The target is a bacterial DUF1844 domain-containing protein, possibly just one domain of it: MENNDQLFIQLMYIFHSSAMVALGKLKNPATDKIERDLEQAKQSIDILEMLKEKTKGNLSPEMSGVLDKFLTELRLNFVDEKNKDLIGS

The starting binder is an antibody Fv: VH: EVQLVESGGGLVQPGGSLRLSCAASGFTSDFQWSHWVRQATGKGLEWVSGIGATGSTYYPDSVKGRFTISRENAKNSLYLQMNSLRAGDTAVYYCARIIILDYGSDTPKVVWGQGTTVTVSS VL: DIQMTQSPSTLSASVGDRVTITCRASQSISSNLAWYQQKPGKAPKLLIYKASNLQSGVPSRFSGSGSGTEFTLTISSLQPDDFATYYCKQYKNGPTFGQGTKVEIK

A model of the two together, with the target as the first chain:
Amino acid sequence: MENNDQLFIQLMYIFHSSAMVALGKLKNPATDKIERDLEQAKQSIDILEMLKEKTKGNLSPEMSGVLDKFLTELRLNFVDEKNKDLIGS
Amino acid sequence: EVQLVESGGGLVQPGGSLRLSCAASGFTSDFQWSHWVRQATGKGLEWVSGIGATGSTYYPDSVKGRFTISRENAKNSLYLQMNSLRAGDTAVYYCARIIILDYGSDTPKVVWGQGTTVTVSS
Amino acid sequence: DIQMTQSPSTLSASVGDRVTITCRASQSISSNLAWYQQKPGKAPKLLIYKASNLQSGVPSRFSGSGSGTEFTLTISSLQPDDFATYYCKQYKNGPTFGQGTKVEIK
Repeated sequence: MENNDQLFIQLMYIFHSSAMVALGKLKNPATDKIERDLEQAKQSIDILEMLKEKTKGNLSPEMSGVLDKFLTELRLNFVDEKNKDLIGS
Repeated sequence: EVQLVESGGGLVQPGGSLRLSCAASGFTSDFQWSHWVRQATGKGLEWVSGIGATGSTYYPDSVKGRFTISRENAKNSLYLQMNSLRAGDTAVYYCARIIILDYGSDTPKVVWGQGTTVTVSS
Repeated sequence: DIQMTQSPSTLSASVGDRVTITCRASQSISSNLAWYQQKPGKAPKLLIYKASNLQSGVPSRFSGSGSGTEFTLTISSLQPDDFATYYCKQYKNGPTFGQGTKVEIK
């Protein structure tokens, strides 16, 4: 396992966790509360999308797979939270 | 354009079971939120189940434990398994979908089917 | 469960009239309220979401207002196509519909 792969995985977890906190799926460690901020959630998802685009062709299959799985999960959760505000649960 | 067609309604005795289907034609998207809503003759609308883009399912107390919503994305189909049916479940059942083109869109398309009739009678 | 109470249950009006329908929630729902129109034998049609946002393709004579527990649907100048039954729906927790308001020709 290369050191750069491990650092990149850590970076992906940071933004995945930030997005999940902003989606109200994880407790905010600074406030100890479950709160939603869909604008912040979108920002964290957009950063992961940017990481995917900037690393295109330069990730191992395993790393690319983790990033794709994170983006799929986050996009679906974002839609679910958005729809609760839009026209109902 | 998306069209929804419900099927599987019919006459069933109390305590029986039915499975409703809702087939969508046209555009397919993973970014959708789907519902079943029923309406008894001459009465108002009652929400009876929902399923989100993640696959999370939701039910009101009146049907919880008796009804199960599910979907097959490959077939673009939504289902409602109804068990332990009662006379009070007699209604027209509509499926409805909220669809967005991409996860960041603020412009939902809301589509309803024409309904399928369920009658629970001895 | 959040109960939704609409008033009036039935409303008689003429083409051109300003029509107002009220919906009251048993507890605060913030702005998580939708308005639906339904004609006999047809599926409901979404008019307004988030209390005041007009759905695409809905005529501008429809408007919604309110927050918290009291909400209003207004039709500024009633048209022949507007004779229908109207429902509010809260979607803050486990969605529930009001009992409906039938708008009839006078």

The site runs along a helical stretch from Arg75 to Leu86, continues into the tail of Ile87, Gly88 and Ser89, and takes in Lys42, Ile45, Asp46 and Glu49 on a neighbouring helix. Binder residues are always marked VH or VL and are numbered sequentially along each chain; unmarked residues are the target's. Every structure and outcome here is computed, with nothing measured in a laboratory. Each candidate is made from and compared with the working design, the best so far.

What happens with VH Asp30 to Gln and VL Tyr49 to Phe? The aspartate only grazes Leu76, while the tyrosine rests against Leu86 and Ile87. Predicted affinity decreases sharply, and the complex cannot be modelled with confidence. The old contacts do not explain so large a loss from such mild replacements.

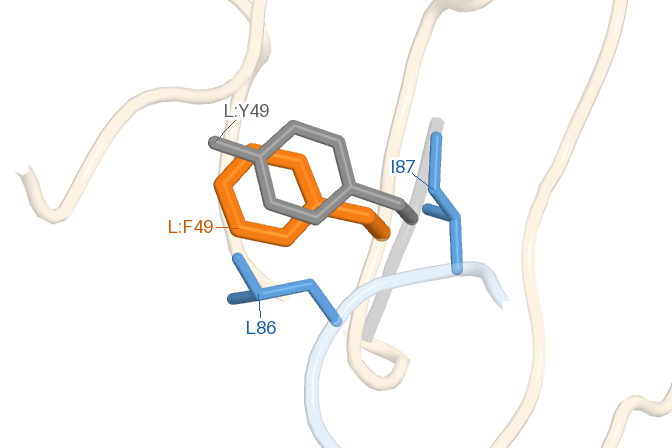
VL Tyr49 to Phe is shown with the old side chain gray, the new one orange, and the target's Leu86 and Ile87 blue. These views use one predicted model apiece and draw its polar contacts as dashes; only those that persist from model to model count as bonds in the text.

How about VH Ser105 to Gly with VL Tyr91 to Phe? The serine's backbone hydrogen-bonds to Lys82. The tyrosine lies against Lys84, Leu86, Ile87 and Gly88 and bonds to the Leu86 backbone. Predicted binding is greatly reduced, with no reliable placement on the target. Glycine may loosen CDR-H3, though this candidate cannot separate that from the loss of the tyrosine hydroxyl.

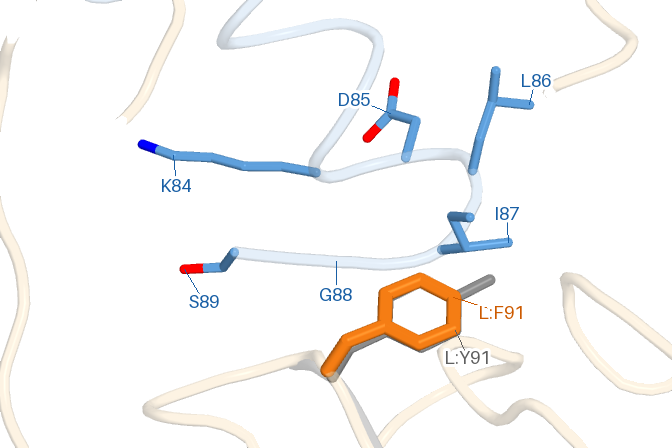
VL Tyr91 to Phe is shown beside the target's Lys84 through Ser89.

What follows from VH Ala53 to Ile and VH Ile98 to Val? The alanine, in CDR-H2, touches Leu76 and Val79 and bonds through its backbone to Asp80; the isoleucine, in CDR-H3, meets Ile87. This candidate is expected to be a much weaker binder, and its position is uncertain. A branched side chain may crowd the helix where alanine fits, while valine may fall short of Ile87.

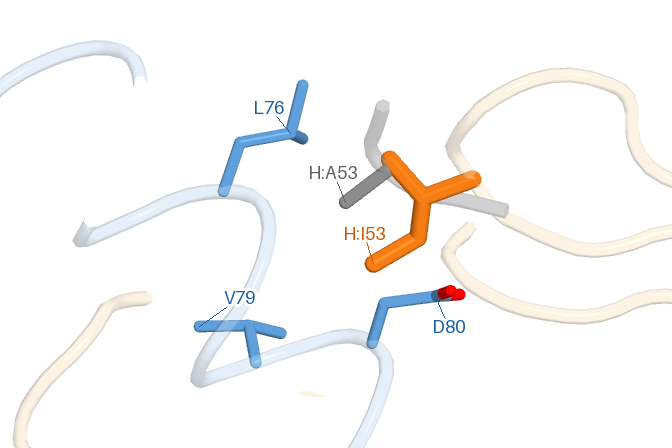
VH Ala53 to Ile appears with Leu76, Val79 and Asp80.

What do VH Asp106 to Asn and VL Tyr49 to Asn do? The aspartate forms a salt bridge with Lys82, and the tyrosine covers Leu86 and Ile87. The pair is predicted to be harmful. VH Asn106 hydrogen-bonds to Lys82 and VL Asn49 to the Leu86 backbone, while VH Ile98 gains contact with Asn83 and VH Tyr103 loses Glu49. Neutral hydrogen bonds probably do not repay the loss of a charge pair and hydrophobic cover.

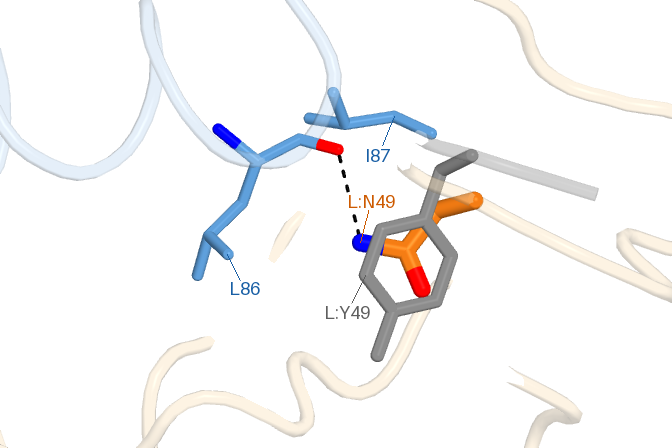
VL Tyr49 to Asn appears with Leu86 and Ile87.

Where do VH Trp33 to Gly and VH Tyr103 to Phe lead? The tryptophan contacts Asp80, Asn83 and Ser89. The tyrosine spans both helices, lying against Ile45, Glu49, Arg75 and Phe78 and hydrogen-bonding to Asp46 and Glu49. Predicted affinity decreases steeply, and no dependable complex emerges. Glycine probably leaves a gap, and phenylalanine has no hydroxyl to offer the acids.

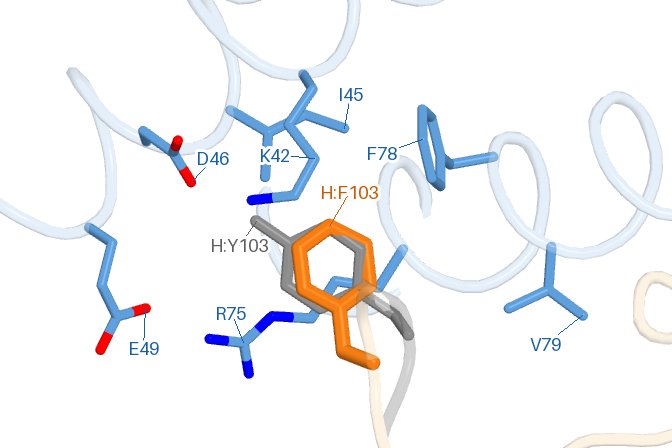
VH Tyr103 to Phe is drawn among Ile45, Asp46, Glu49, Arg75 and Phe78.

What about VH Gly52 to Ser with VH Ile98 to Val? The glycine is just within reach of Asp80, and the isoleucine touches Ile87. Predicted binding is greatly reduced, leaving no trustworthy contacts to read. The valine has now appeared in two heavy losses, which suggests that Ile87 needs the longer side chain, although neither candidate isolates it.

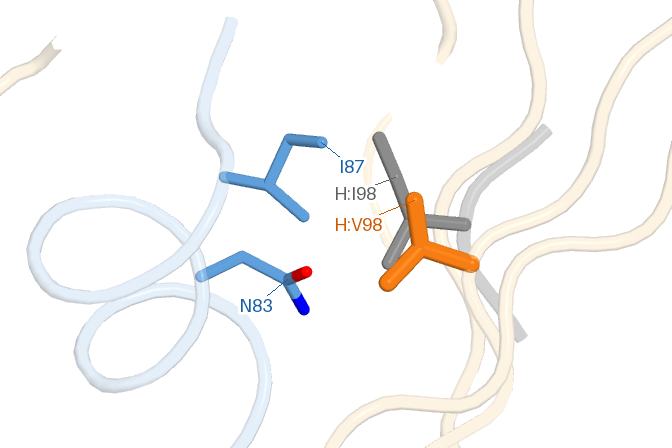
VH Ile98 to Val is shown near Asn83 and Ile87.

How does the design respond to VH Tyr58 to Asn and VH Tyr103 to Glu? The first tyrosine has no lasting contact with the target; the second bridges the helices and bonds to Asp46 and Glu49. A far weaker binder is expected, with no settled orientation. A likely cause is that glutamate removes the ring's packing and brings negative charge toward those acids.

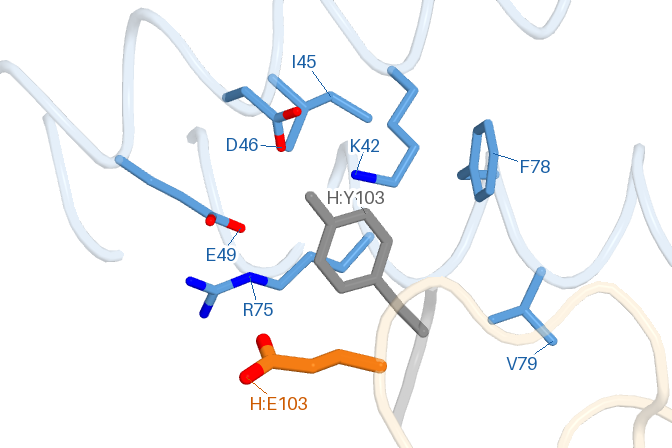
VH Tyr103 to Glu is laid onto the working design's pose, near Ile45, Asp46, Glu49, Arg75 and Phe78.

What comes of VH Phe31 to Trp and VH Ile98 to Arg? The phenylalanine sits against Arg75, Leu76 and Val79, and the isoleucine against Ile87. These replacements are predicted to be very harmful, and the binder cannot be placed reliably. Arginine probably suits a hydrophobic neighbour poorly, and tryptophan may be too bulky for its patch of helix.

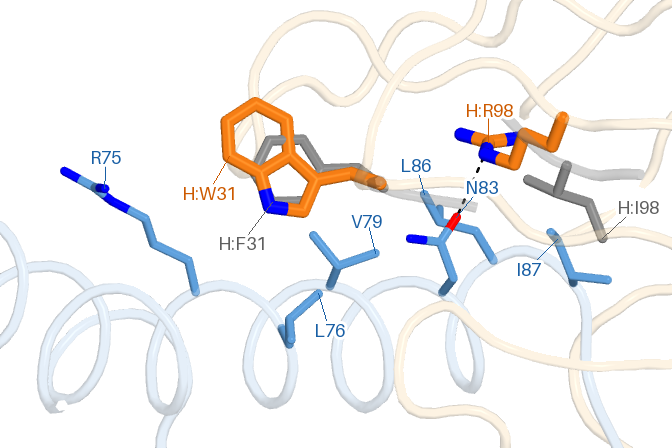
VH Phe31 to Trp and VH Ile98 to Arg appear with Arg75, Leu76, Val79 and Ile87.

What would you expect from VH Ile100 to Leu and VH Gly104 to Leu? Both are in CDR-H3, where the isoleucine skims Val79 and the glycine's backbone bonds to Lys82. Predicted affinity increases, and this becomes the working design. VH Leu100 now rests on Val79, and VH Leu104 reaches Lys42 and Phe78 while keeping the backbone bond. VH Tyr103 gains a backbone bond to Lys82 but gives up its bond to Asp46 and its packing against Glu49. Fuller cover of the hydrophobic helix face probably explains the pair's gain.

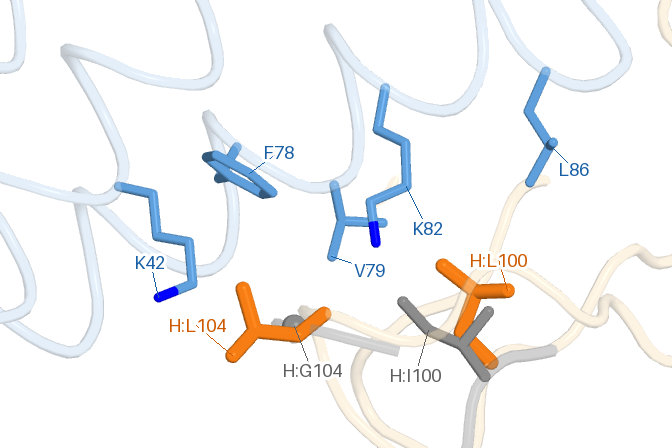
VH Ile100 to Leu and VH Gly104 to Leu are shown with Lys42, Phe78, Val79 and Lys82.

How do VH Trp33 to Arg and VH Pro108 to Leu fare? The tryptophan meets Asp80, Asn83 and Ser89, and the proline lies against Leu86 and Ile87. Predicted binding is severely reduced, and the interface becomes uncertain. Although Asp80 offers an opposite charge, arginine may fit poorly here, and losing proline may alter the shape of CDR-H3.

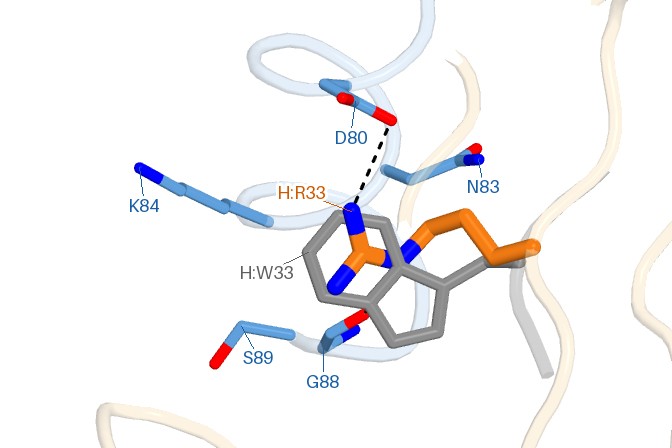
VH Trp33 to Arg is drawn beside Asp80, Asn83, Lys84 and Ser89.

What happens when VL Asn32 to Lys accompanies VL Tyr91 to Phe? The asparagine brushes Lys84 and Asp85; the tyrosine lines Asp85 through Gly88 and bonds to the Leu86 backbone. This candidate is expected to be a stronger binder, and both replacements are kept. VL Lys32 forms a salt bridge with Asp85, and VL Phe91 lies along Lys84 through Gly88. VL Lys50 trades its bond to the Asp85 backbone for a backbone-to-backbone bond with Leu86, which VH Pro108 no longer touches. The charge pair plausibly helps. The same phenylalanine fares badly alongside VH Ser105 to Gly, so a paired loss need not condemn both replacements.

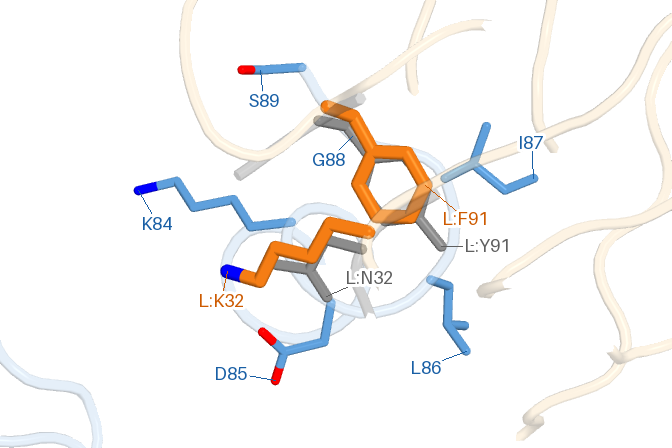
VL Asn32 to Lys and VL Tyr91 to Phe appear along Lys84 through Ser89.

In this setting, what do VH Leu100 to Ile and VH Leu104 to Gly do? The first leucine covers Val79, and the second Lys42 and Phe78, with a backbone bond to Lys82. Predicted affinity decreases greatly. The restored residues scarcely reach the target, and the backbone bonds from VH Tyr103 to Lys82 and VL Lys50 to Leu86 disappear, as does the packing of VH Trp47 against Ser89. Together, the leucines seem to steady the wider interface.

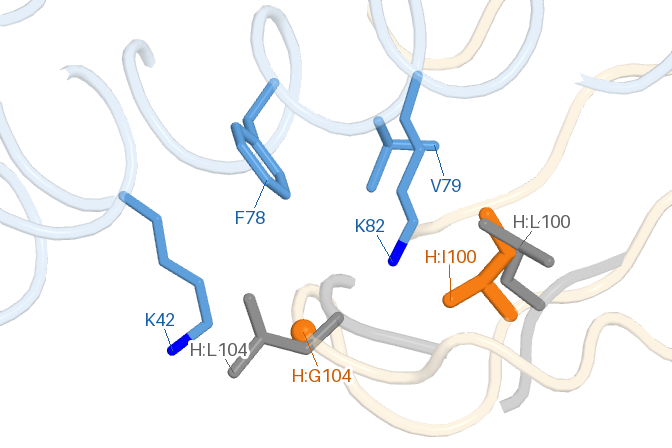
VH Leu100 to Ile and VH Leu104 to Gly are shown with Lys42, Phe78, Val79 and Lys82.

What of VH Asp30 to Tyr and VH Tyr103 to Val? The aspartate hardly meets Leu76, whereas the tyrosine contacts Ile45, Arg75 and Phe78 and bonds to Glu49 and, by its backbone, Lys82. The combination is predicted to be highly harmful, with no credible arrangement of the complex. Valine is probably too short to bridge the helices, and its side chain cannot bond to Glu49.

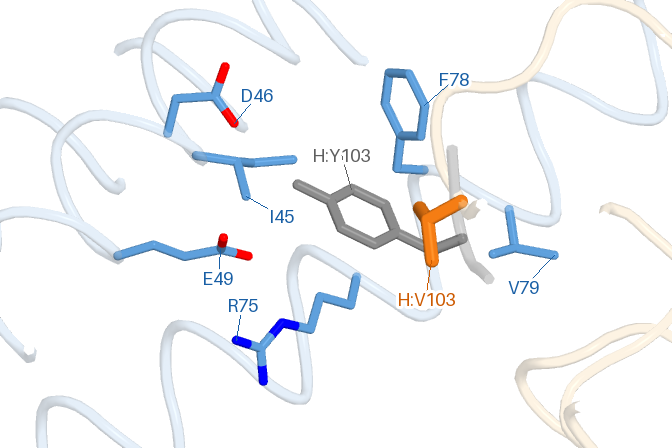
VH Tyr103 to Val is drawn among Ile45, Glu49, Arg75 and Phe78.

Which way do VH Leu104 to Gly and VL Phe91 to Tyr move things? The leucine touches Lys42 and Phe78, and the phenylalanine Lys84 through Gly88. Predicted binding is reduced. The glycine keeps only its backbone bond to Lys82, and the tyrosine regains its bond to Leu86 but leaves Lys84 and Asp85. Hydrogen bonds elsewhere are both gained and lost, so the missing packing is a plausible cause.

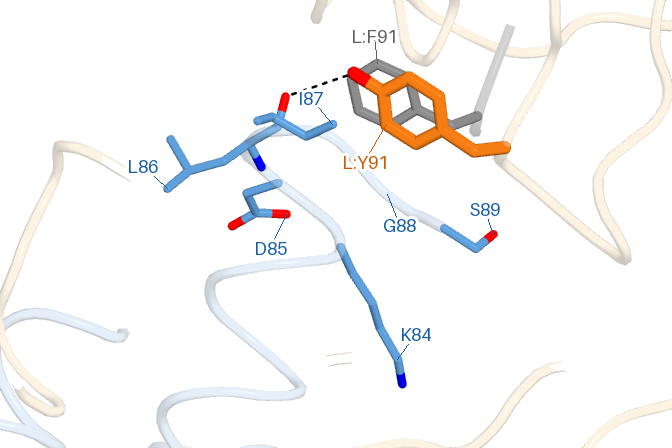
VL Phe91 to Tyr appears beside Lys84 through Ser89.

What results from VL Lys89 to Arg and VL Phe91 to Leu? In CDR-L3, the lysine bonds to the Ile87 backbone and the ring runs along Lys84 through Gly88. A weaker binder is expected. The arginine bonds to Ser89 instead, and the leucine reaches only Ile87 and Gly88. VL Leu46 picks up Ile87, but VH Trp47 and VL Pro95 lose their packing against Ser89. The tail may sit less snugly without the broad ring and the lysine's bond.

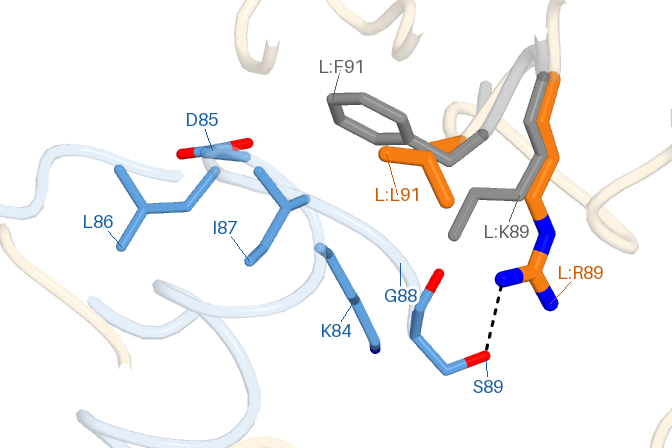
VL Lys89 to Arg and VL Phe91 to Leu are shown along Lys84 through Ser89.

How about VH Phe31 to Tyr with VH His35 to Thr? In CDR-H1, the phenylalanine contacts Arg75, Leu76 and Val79, and the histidine contacts Ser89. Predicted binding is improved, so both join the working design. The tyrosine keeps the same neighbours, while the threonine only grazes Ser89. The smaller residue may give the tail room, but the contacts offer no clear explanation.

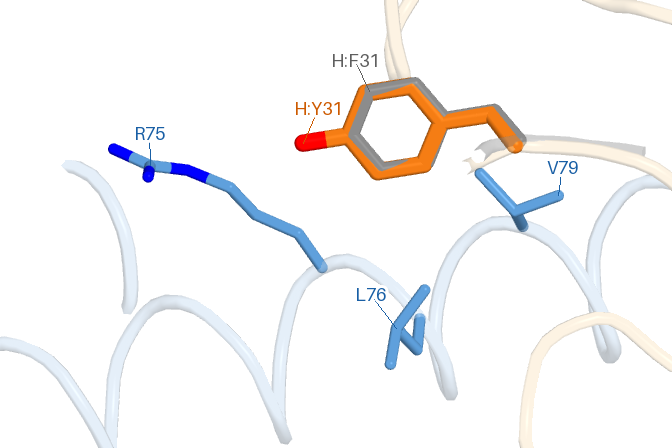
VH Phe31 to Tyr appears with Arg75, Leu76 and Val79.

What follows from VH Trp33 to Gln and VH Gly52 to Ser? The tryptophan bonds to Asp80 and lies against it, Asn83 and Ser89; the glycine just reaches Asp80. The pair is predicted to be helpful and is carried forward. VH Gln33 touches Asn83 and hydrogen-bonds to it and to the Gly88 backbone, while VH Ser52 takes over bonding to Asp80. VH Pro108 loses Ile87. These polar side chains appear to suit a polar patch, and the serine, earlier part of a heavy loss, may benefit from its different partner.

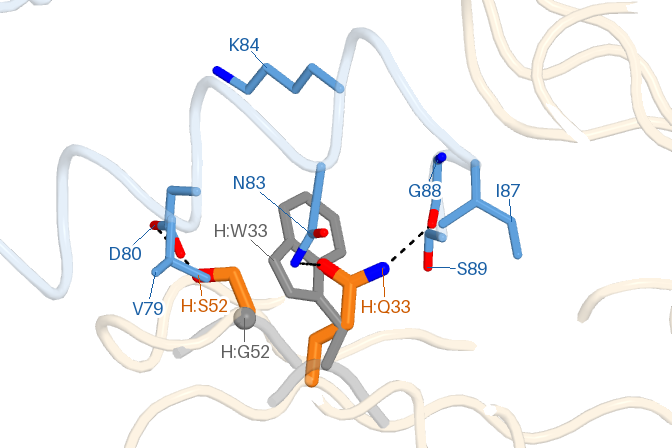
VH Trp33 to Gln and VH Gly52 to Ser are drawn with Asp80, Asn83, Gly88 and Ser89.

What do VH Gly50 to Tyr and VL Pro95 to Phe bring? The glycine lightly brushes Ser89, and the proline rests against it. Predicted affinity decreases. Both new rings contact Ser89, and the phenylalanine also meets Gly88. Despite those contacts, the added bulk may crowd the tail, or CDR-L3 may miss the proline's rigidity.

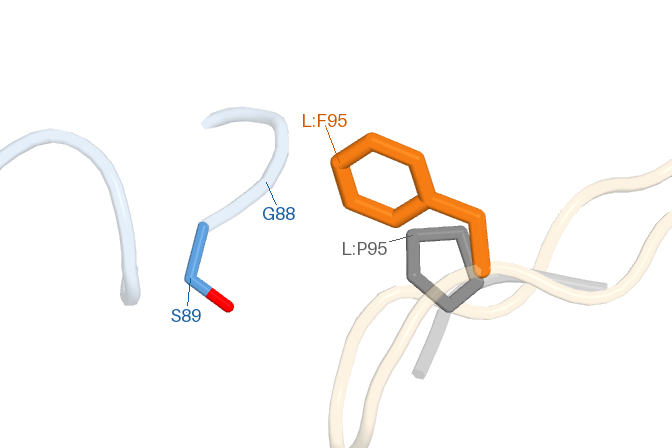
VL Pro95 to Phe is shown beside Gly88 and Ser89.

The best design overall carries VH Tyr31, VH Gln33, VH Thr35, VH Ser52, VH Leu100, VH Leu104, VL Lys32 and VL Phe91, and is expected to be a much stronger binder than the start. Its sequence is: VH: EVQLVESGGGLVQPGGSLRLSCAASGFTSDYQQSTWVRQATGKGLEWVSGISATGSTYYPDSVKGRFTISRENAKNSLYLQMNSLRAGDTAVYYCARIILLDYLSDTPKVVWGQGTTVTVSS VL: DIQMTQSPSTLSASVGDRVTITCRASQSISSKLAWYQQKPGKAPKLLIYKASNLQSGVPSRFSGSGSGTEFTLTISSLQPDDFATYYCKQFKNGPTFGQGTKVEIK

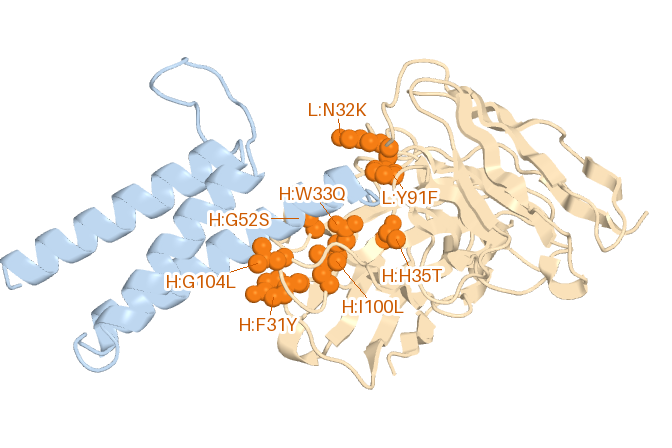
The whole final complex shows the target in pale blue and the binder in pale orange, with side chains that differ from the start as orange spheres.

So what does this target want from a binder? Along the helices, the predictions favor hydrophobic cover: VH Leu100 on Val79, VH Leu104 on Lys42 and Phe78, and VH Tyr31 over Arg75, Leu76 and Val79. VH Tyr103 spans the helices and bonds to Glu49, and every candidate replacing it has far lower predicted affinity, though always with a second replacement present.

Around the polar residues, they favor matched partners: the hydroxyls of VH Ser52 and VH Thr54 for Asp80, VH Gln33 for Asn83, VH Asp106 and the CDR-H3 backbone for Lys82, and VL Lys32 for Asp85. At the tail, they favor enclosing Ile87 with VH Ile98 and the rings of VL Tyr49 and VL Phe91, while VL Lys89 bonds to the backbone.

Because the replacements come in pairs, the warnings are inferences. The predictions argue against shortening or charging VH Ile98, returning VH Leu104 to glycine, putting glycine or arginine at VH position 33, removing the VL rings beside the tail, and adding bulk at VH Ala53 or around the target's Ser89.